# Mutating a two-helix minibinder against a YopX domain protein

The starting design is a 68-residue minibinder that lays two helices against its target, a YopX protein domain-containing protein from a marine sediment metagenome. The structures here are computed, not measured, so every effect on binding is a prediction.

Target sequence: MENNSFTRRMQHFYPGKEIFEIFYNSVEGKQCANVVQYKEQVILDALDKPKELLIKDKTISIRFDYPLTHEVSFEYNKKDGFTRLDLFRCIYEGYIKIYETEKDETGDPGAIEGLYNRKTSKGKFGIWGHYIDELLIEGVVYDSKDKVVELIIGS

Starting design: MTKKEIEERADVIRENLEIMRELKEKAEQKLEENDGDEDEAQRLANKIFSLAERIFEAENVLEKVLAQ

The predicted pose of the binder on its target:
């Protein structure tokens, strides 16, 4: 895992910040974790190094901006800091809160088949492009000075 | 797919492209207005780059949909 291509790519974009991959191991090798897979208990055994402590700080914020028109940050507290599994859980819970809040406000916008299959909703977050089950977490970027986590999300 | 179905799918992609382009333009404006905050400038530059990649992907998807 040392000097892996993901970390080198992200360090170019986030100089001086800590970068942590979040992925699961499969028969076919390393794979990005779908955000909603956290609720699938089987993924707990597949997540790479789930109990590795990544962030020692007890309080962090996570910035959610993709695929939102209006970004939001939520604060998270863990007495013993944040493991990879803890971060995955926080990301899942944050996205669930975002998508459920918008659905409660504006209703389900409808889906079509294929990429970019979600109509935009004009709610608090202005979600566009993707339903939650299309979001792939690749990793996080941590700014230890400001205690802010930014997300590396694919789709 | 029928012509109507192709057009409906294309319209959703176009709507998402409009949103992404607007977000990119807003990020570019904020970057131009940035007052020496290096961390914010980097965040905005990364957002602009990411949006450009996603716009390109969505344009390719749209092209394929319209070519059916």
């Amino acid at each position: 895992m040392e000097n892996n291509s993901f970390t080198r790519r992200m360090q170019h974009f986030y100089p001086g910040k800590e970068i942590f991959e979040i992925f699961y191991n499969s028969v076919e090798g390393k794979q990005c974790a779908n955000v909603v897979q956290y609720k699938e208990q089987v993924i707990l055994d597949a997540l790479d190094k789930p109990k590795e402590l990544l962030i020692k700080d007890k309080t962090i914020s996570i910035r959610f901006d993709y695929p939102l028109t209006h970004e939001v940050s939520f604060e998270y507290n863990k007495k013993d800091g944040f493991t990879r599994l803890d971060l995955f859980r926080c990301i899942y819970e944050g996205y669930i809160k975002i998508y459920e809040t918008e659905k409660d406000e504006t209703g389900d916008p409808g889906a079509i088949e294929g990429l970019y299959n979600r109509k935009t909703s004009k709610g608090k977050f202005g979600i566009w492009g993707h339903y939650i089950d299309e979001l792939l977490i690749e990793g996080v970027v941590y700014d230890s000075k400001d205690k802010v986590v930014e997300l590396i999300i694919g789709s | 797919m029928t012509k109507k179905e192709i057009e409906e799918r294309a319209d959703v992609i176009r709507e998402n492209l409009e949103i992404m382009r607007e977000l990119k333009e807003k990020a570019e404006q904020k970057l131009e207005e940035n007052d020496g905050d290096e961390d914010e400038a980097q965040r905005l530059a990364n957002k602009i780059f990411s949006l450009a990649e996603r716009i390109f992907e969505a344009e390719n998807v749209l092209e394929k949909v319209l070519a059916q």

Helix 1 of the binder runs along the target's loop residues from Ile112 to Gly129. Helix 2 reaches the target's Phe13, Tyr66 and Tyr116, and a charged patch around Arg63 and Glu71. Each candidate is made from the running best, initially the starting design, and replaces it only if it does better.

## Candidate 1

What happens when helix 1 takes Ile19 to Thr and Leu23 to Ala?

The pair is predicted to be severely damaging. In the starting design, Ile19 rests against the target's Thr120 and Trp128, and Leu23 against its Thr69 and Trp128. The candidate has no reliable binding pose. Both mutations remove carbon from around the tryptophan, which may leave its ring poorly covered, but their effects cannot be separated here.

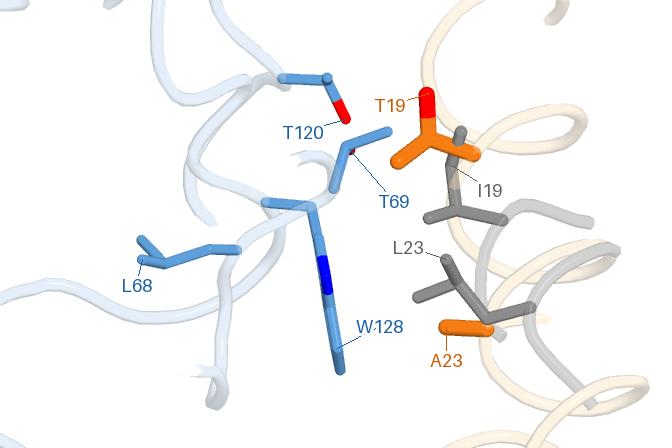
Ile19 to Thr and Leu23 to Ala, with old side chains in gray, new ones in orange, and the target's Leu68, Thr69, Thr120 and Trp128 in blue. These views use one predicted model apiece and draw its polar contacts as dashes; the discussion ignores those that don't recur across predictions.

## Candidate 2

How does the binder fare with Asn16 to Leu in helix 1 and Asp39 to Glu in helix 2?

It is expected to be a much weaker binder. Asn16 hydrogen-bonds to the target backbone at Tyr116, Arg118 and Gly129, which a leucine side chain cannot do. Asp39 lies near the target's Asp143 and Asp146, and glutamate keeps that like charge. No convincing complex emerges, and the lost hydrogen bonds are a plausible cause.

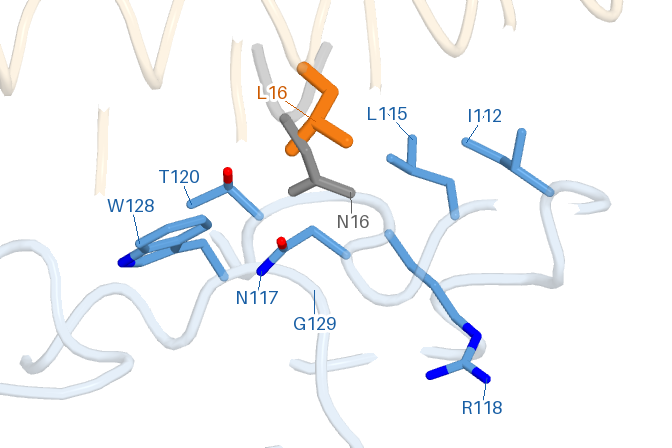
Asn16 to Leu, beside the target's Asn117, Arg118, Trp128 and Gly129.

## Candidate 3

What comes of Ile19 to Leu in helix 1 together with Phe49 to Leu in helix 2?

The result is far inferior by the score, and its placement on the target is uncertain. Leucine shifts the branch point of the side chain that meets the target's Thr120 and Trp128. It also removes the ring that Phe49 sets against the target's Phe13. Both sites stay hydrophobic, so shape may matter at one or both.

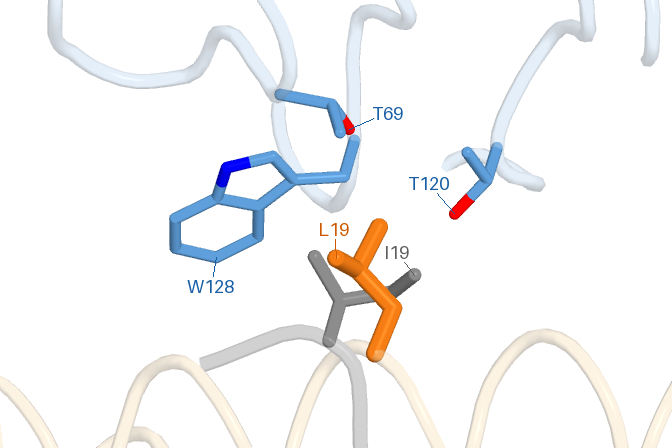
Ile19 to Leu, near the target's Thr69, Thr120 and Trp128.

## Candidate 4

What is the effect of Ile13 to Trp in helix 1 with Arg43 to Trp in helix 2?

These mutations are predicted to be highly damaging. Ile13 only grazes the target's Leu115 and Tyr116. Arg43, although close to the like-charged Arg63, forms a salt bridge with the target's Glu71 and leans on Glu150. With no dependable pose to inspect, the missing positive charge and the two bulky rings are both suspects.

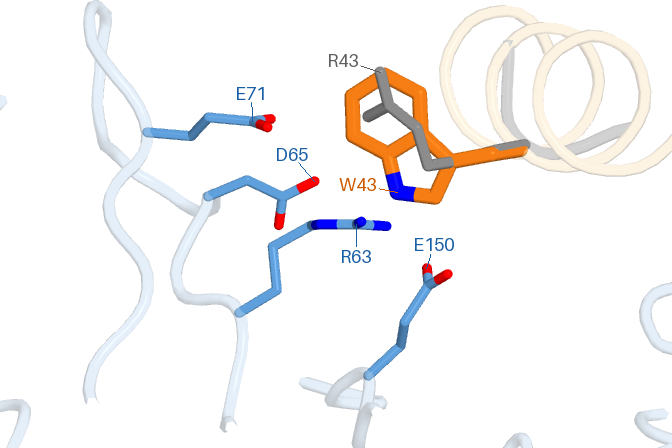
Arg43 to Trp, overlaid on the earlier pose among the target's Arg63, Asp65, Glu71 and Glu150.

## Candidate 5

How do Glu15 to Lys in helix 1 and Lys47 to Gln in helix 2 affect the design?

Much weaker binding is expected. Glu15 just brushes the target's Lys119 and Thr120, and Lys47 its Glu71, so these faint contacts do not explain why the pose becomes unreliable. Charge may: the candidate puts a lysine near a target lysine and removes one near a target glutamate.

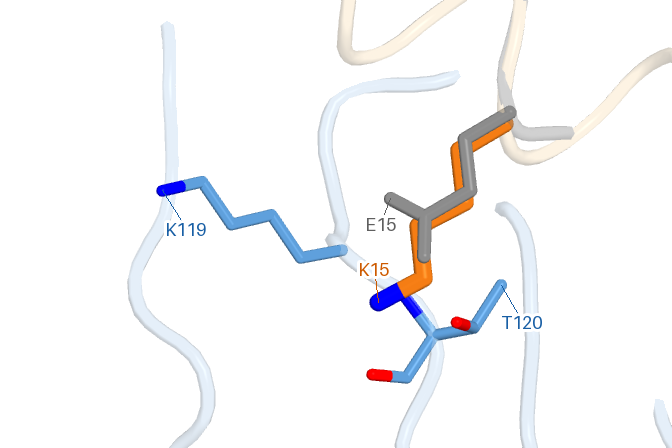
Glu15 to Lys, overlaid on the earlier pose beside the target's Lys119 and Thr120.

## Candidate 6

What follows from Ile19 to Thr in helix 1 and Gln42 to Val in helix 2?

The combination is predicted to be advantageous and becomes the running best. Thr19 keeps isoleucine's contact with the target's Trp128, while its hydroxyl turns simple packing against Thr120 into a hydrogen bond. Val42 gives up glutamine's hydrogen bond to the backbone of the target's Phe13 and hardly reaches that residue. Elsewhere, the binder's Asp39 gains a salt bridge with the target's Lys17, and its Arg43 settles against Arg63.

Threonine seems suited to a site that is part aromatic and part polar, though neither mutation is tested alone. Its presence here also points to Leu23 to Ala as the likelier problem in candidate 1.

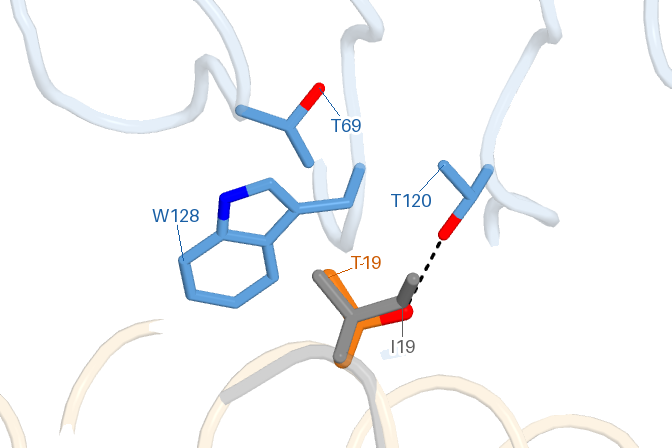
Ile19 to Thr, with the target's Thr69, Thr120 and Trp128.

## Candidate 7

With Thr19 in place, what do Glu15 to Asp and Val42 to Gln do?

This candidate is superior by the score and takes over as the running best. Glu15 lies against the target's Lys119. The shorter Asp15 keeps that contact and adds hydrogen bonds to both the backbone and side chain of Thr120, probably because its carboxylate sits at a better distance. The restored Gln42 rests on the target's Pro15, where valine had only slight contact with Phe13.

Some interactions disappear: the binder's Arg9 leaves Asn117, Asn16 loses its bond to the Tyr116 backbone, and Asp39 loses its salt bridge with Lys17. Thr19, Asp15 and the original Gln42 are carried forward.

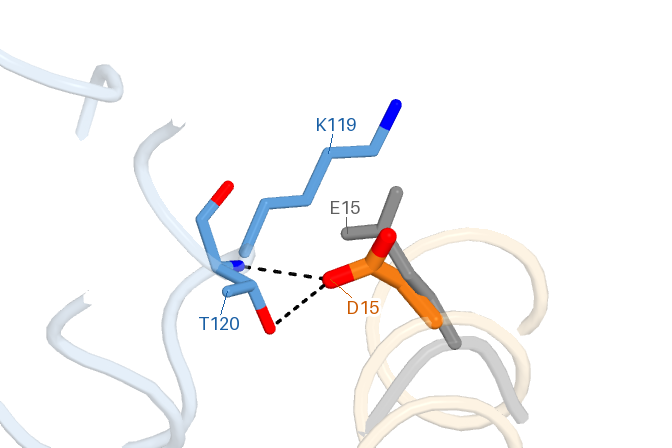
Glu15 to Asp, next to the target's Lys119 and Thr120.

## Candidate 8

How does helix 2 respond to Asp39 to Glu and Gln42 to Glu?

The change is predicted to be very damaging, and no trustworthy pose remains. Asp39 already sits near the target's Asp143, and Gln42 lies on its Pro15. Lengthening one acid and adding another may increase repulsion. Glu39 also appears in candidate 2, so Leu16 need not bear all the blame there.

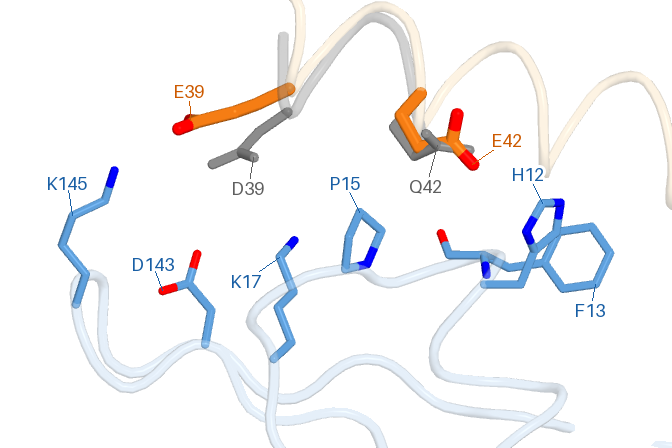
Asp39 to Glu and Gln42 to Glu, overlaid on the earlier pose near the target's Phe13, Pro15, Lys17 and Asp143.

## Candidate 9

What happens with Val12 to Ile and Asn16 to His, one turn apart in helix 1?

The candidate is expected to bind far more weakly. Val12 nestles among the target's Leu115, Asn117, Arg118 and Lys119, while Asn16 hydrogen-bonds to Asn117 and the Arg118 backbone. Both replacements are larger and may crowd this loop, although the modelled pose is too uncertain to show it.

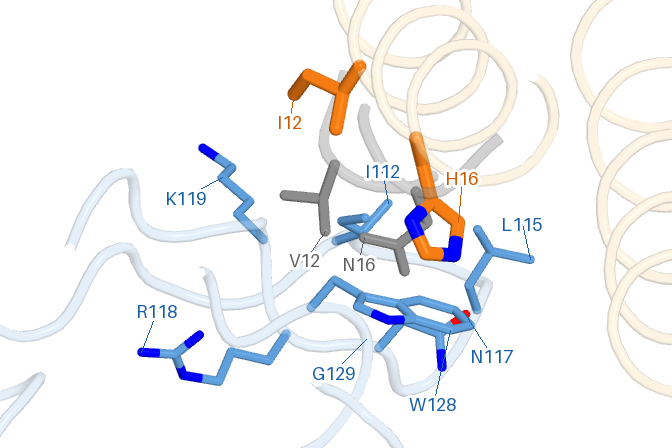
Val12 to Ile and Asn16 to His, along the target's Leu115, Asn117, Arg118 and Lys119.

## Candidate 10

Where do Asp15 to Tyr and Leu23 to Asp leave helix 1?

They leave the design far inferior by the score, without a credible pose. Tyrosine removes the carboxylate that bonds to the target's Thr120. Aspartate puts a charge where Leu23 covers the target's Thr69 and Trp128. Either mismatch could be enough.

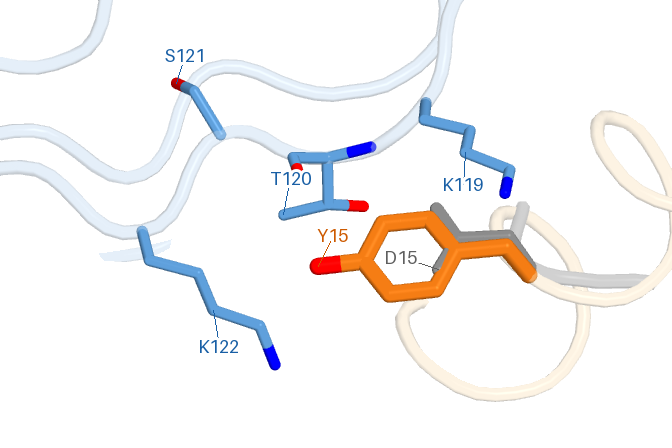
Asp15 to Tyr, overlaid on the earlier pose beside the target's Lys119, Thr120, Ser121 and Lys122.

## Candidate 11

What is the outcome of Asn16 to Gln and Thr19 to Tyr in helix 1?

A much weaker binder is expected, with no well-defined position on the target. Glutamine retains the amide that Asn16 offers the target's Asn117 and Arg118, but holds it one carbon farther out. Tyrosine retains a hydroxyl, but on a ring probably too large for Thr19's place between Thr120 and Trp128. Keeping a functional group need not preserve its geometry.

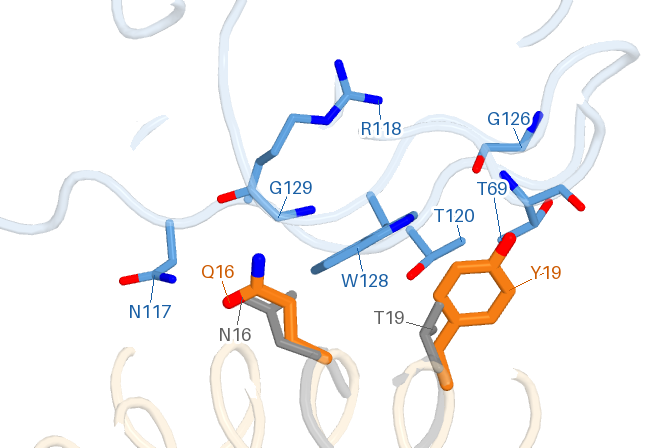
Asn16 to Gln and Thr19 to Tyr, overlaid on the earlier pose near the target's Asn117, Arg118, Thr120 and Trp128.

## Candidate 12

How does helix 1 take Arg9 to Tyr with Asn16 to Tyr?

Both together are predicted to be severely damaging. Arg9 lies across the target's Ile112 and Leu115 and hydrogen-bonds to the backbone of Glu113, while Asn16 bonds to Asn117 and Arg118. The new pose is unreliable, perhaps because rigid rings cannot follow the loop as these side chains do.

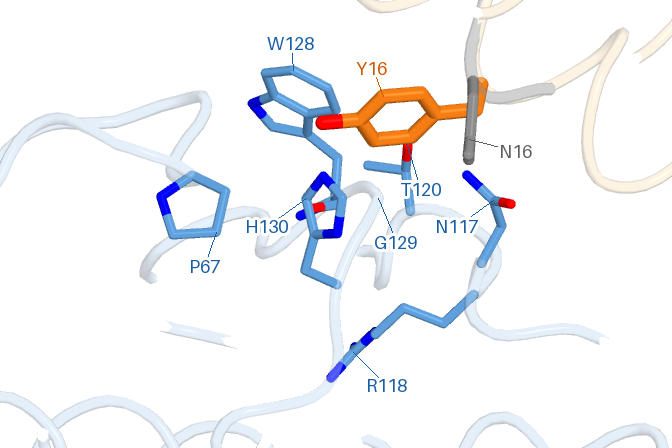
Asn16 to Tyr, overlaid on the earlier pose among the target's Asn117, Arg118, Trp128 and Gly129.

## Candidate 13

What results from Met20 to Val in helix 1 and Arg43 to Glu in helix 2?

By the score, the candidate is greatly inferior, and it cannot be placed with confidence. Valine may be too short to replace Met20 against the target's Trp128. Glu43 could pair with the target's Arg63, but it forfeits arginine's salt bridge with Glu71 and brings an acid near both that residue and Asp65.

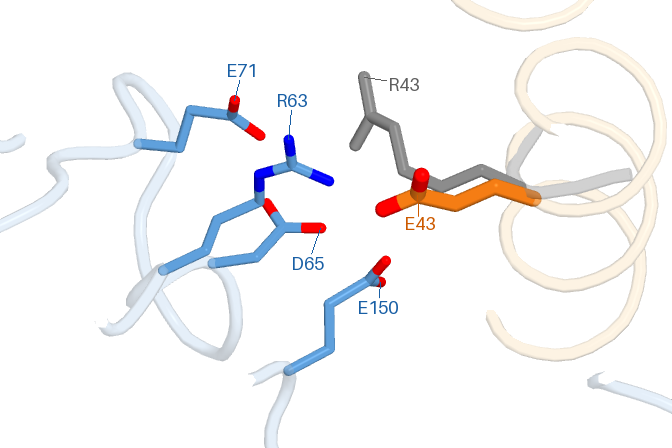
Arg43 to Glu, overlaid on the earlier pose with the target's Arg63, Asp65, Glu71 and Glu150.

## Candidate 14

What do Leu51 to Glu and Arg54 to Tyr do in helix 2?

They are predicted to be highly damaging. Leu51 contacts the target's Trp128, and Arg54 lies against Tyr66 while hydrogen-bonding to it and to Ser155. No secure pose is found. A charge beside the tryptophan and the loss of arginine's several hydrogen-bond donors are both reasonable explanations.

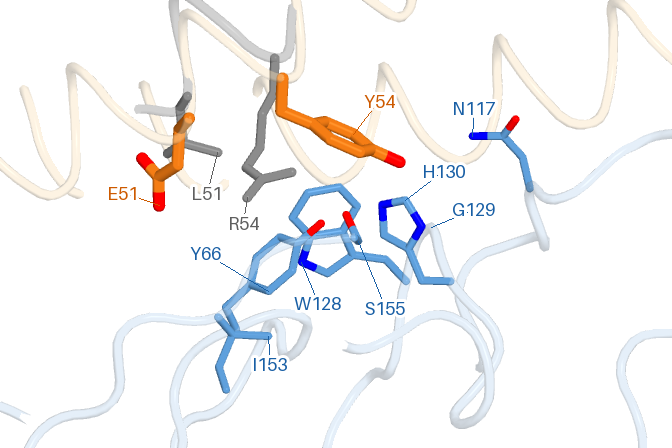
Leu51 to Glu and Arg54 to Tyr, overlaid on the earlier pose near the target's Tyr66, Trp128 and Ser155.

## Candidate 15

How does the design fare with Thr19 to Leu in helix 1 and Leu51 to Ile in helix 2?

It is expected to be a far weaker binder, and its pose is doubtful. Both original residues touch the target's Trp128, and Leu19 cannot make threonine's hydrogen bond to Thr120. Yet the starting Ile19 holds a pose without that bond. Leucine, here and in candidate 3, may therefore have the wrong branching, though Ile51 could also disturb the fit.

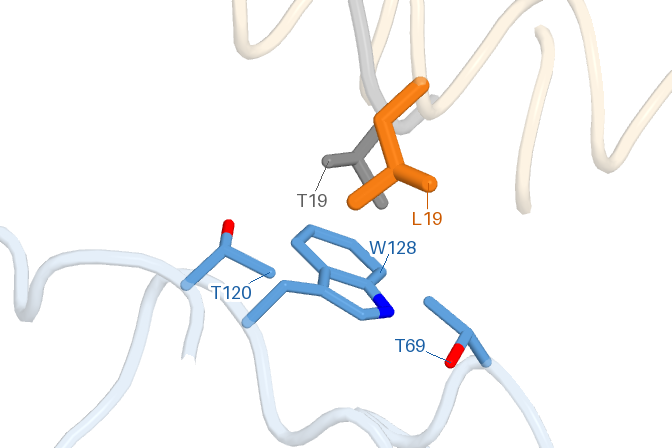
Thr19 to Leu, beside the target's Thr69, Thr120 and Trp128.

## Candidate 16

What comes of Asn16 to Gln with Met20 to Ile in helix 1?

The pair is predicted to be very damaging, although a pose survives. Gln16 loses asparagine's hydrogen bonds to the target's Asn117 and Arg118 and only skims Arg118, Thr120, Trp128 and Gly129. Ile20 still meets Trp128, as methionine does.

Nearby, the binder's Val12 loses contact with Asn117 and Arg118, and its Asp15 with Lys119, suggesting that the longer amide eases helix 1 off the loop. In helix 2, Lys47 gains a salt bridge with the target's Glu71 and Arg43 touches Glu150, but Asp39 nears the like-charged Asp146.

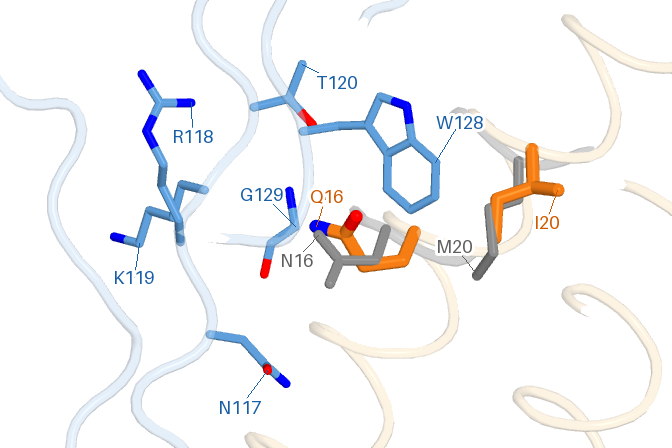
Asn16 to Gln and Met20 to Ile, with the target's Asn117, Arg118, Thr120, Trp128 and Gly129.

## The best design

Candidate 7 is the overall best. It differs from the start only by Glu15 to Asp and Ile19 to Thr, yet is expected to be a much stronger binder, with a confidently modelled interface. That interface also includes salt bridges from the binder's Asp11 to the target's Lys119 and from its Lys47 to Asp65.

Final sequence: MTKKEIEERADVIRDNLETMRELKEKAEQKLEENDGDEDEAQRLANKIFSLAERIFEAENVLEKVLAQ

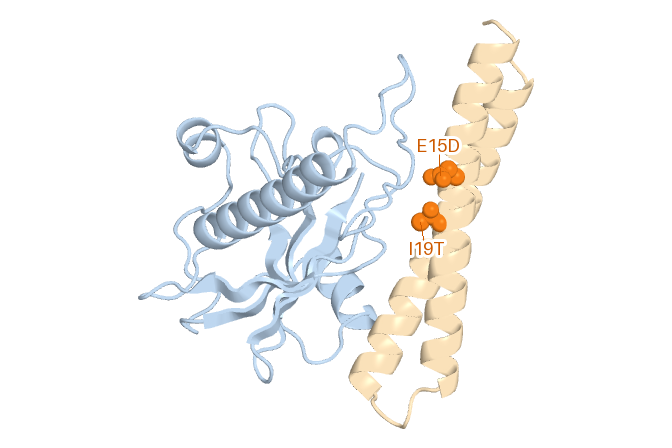
The final complex, with the target in pale blue, the binder in pale orange, and side chains that differ from the start as orange spheres.

## What the target wants from a binder

The predictions favor short polar side chains along the target's loop from Asn117 to Thr120. The binder's Asp15 and Thr19 both hydrogen-bond to Thr120, and Asn16 bonds to Asn117 and the Arg118 backbone. Compact Val12 and long, flexible Arg9 continue the contact along the loop.

Around the target's Trp128, the models favor hydrophobic cover from the binder's Met20, Leu23 and Leu51. In helix 2, they favor keeping Arg43 for the target's Glu71, Arg54 for Tyr66 and Ser155, and the neutral amides Gln42 and Asn46 near Pro15 and Phe13.

Because every candidate pairs two mutations, the warnings are inferences. The predictions argue against enlarging binder positions 12 and 16, placing leucine or tyrosine at 19, or putting lysine or tyrosine at 15. They also disfavor acids beside the target's Trp128, extra negative charge near its Asp143, and replacing the binder's interface arginines.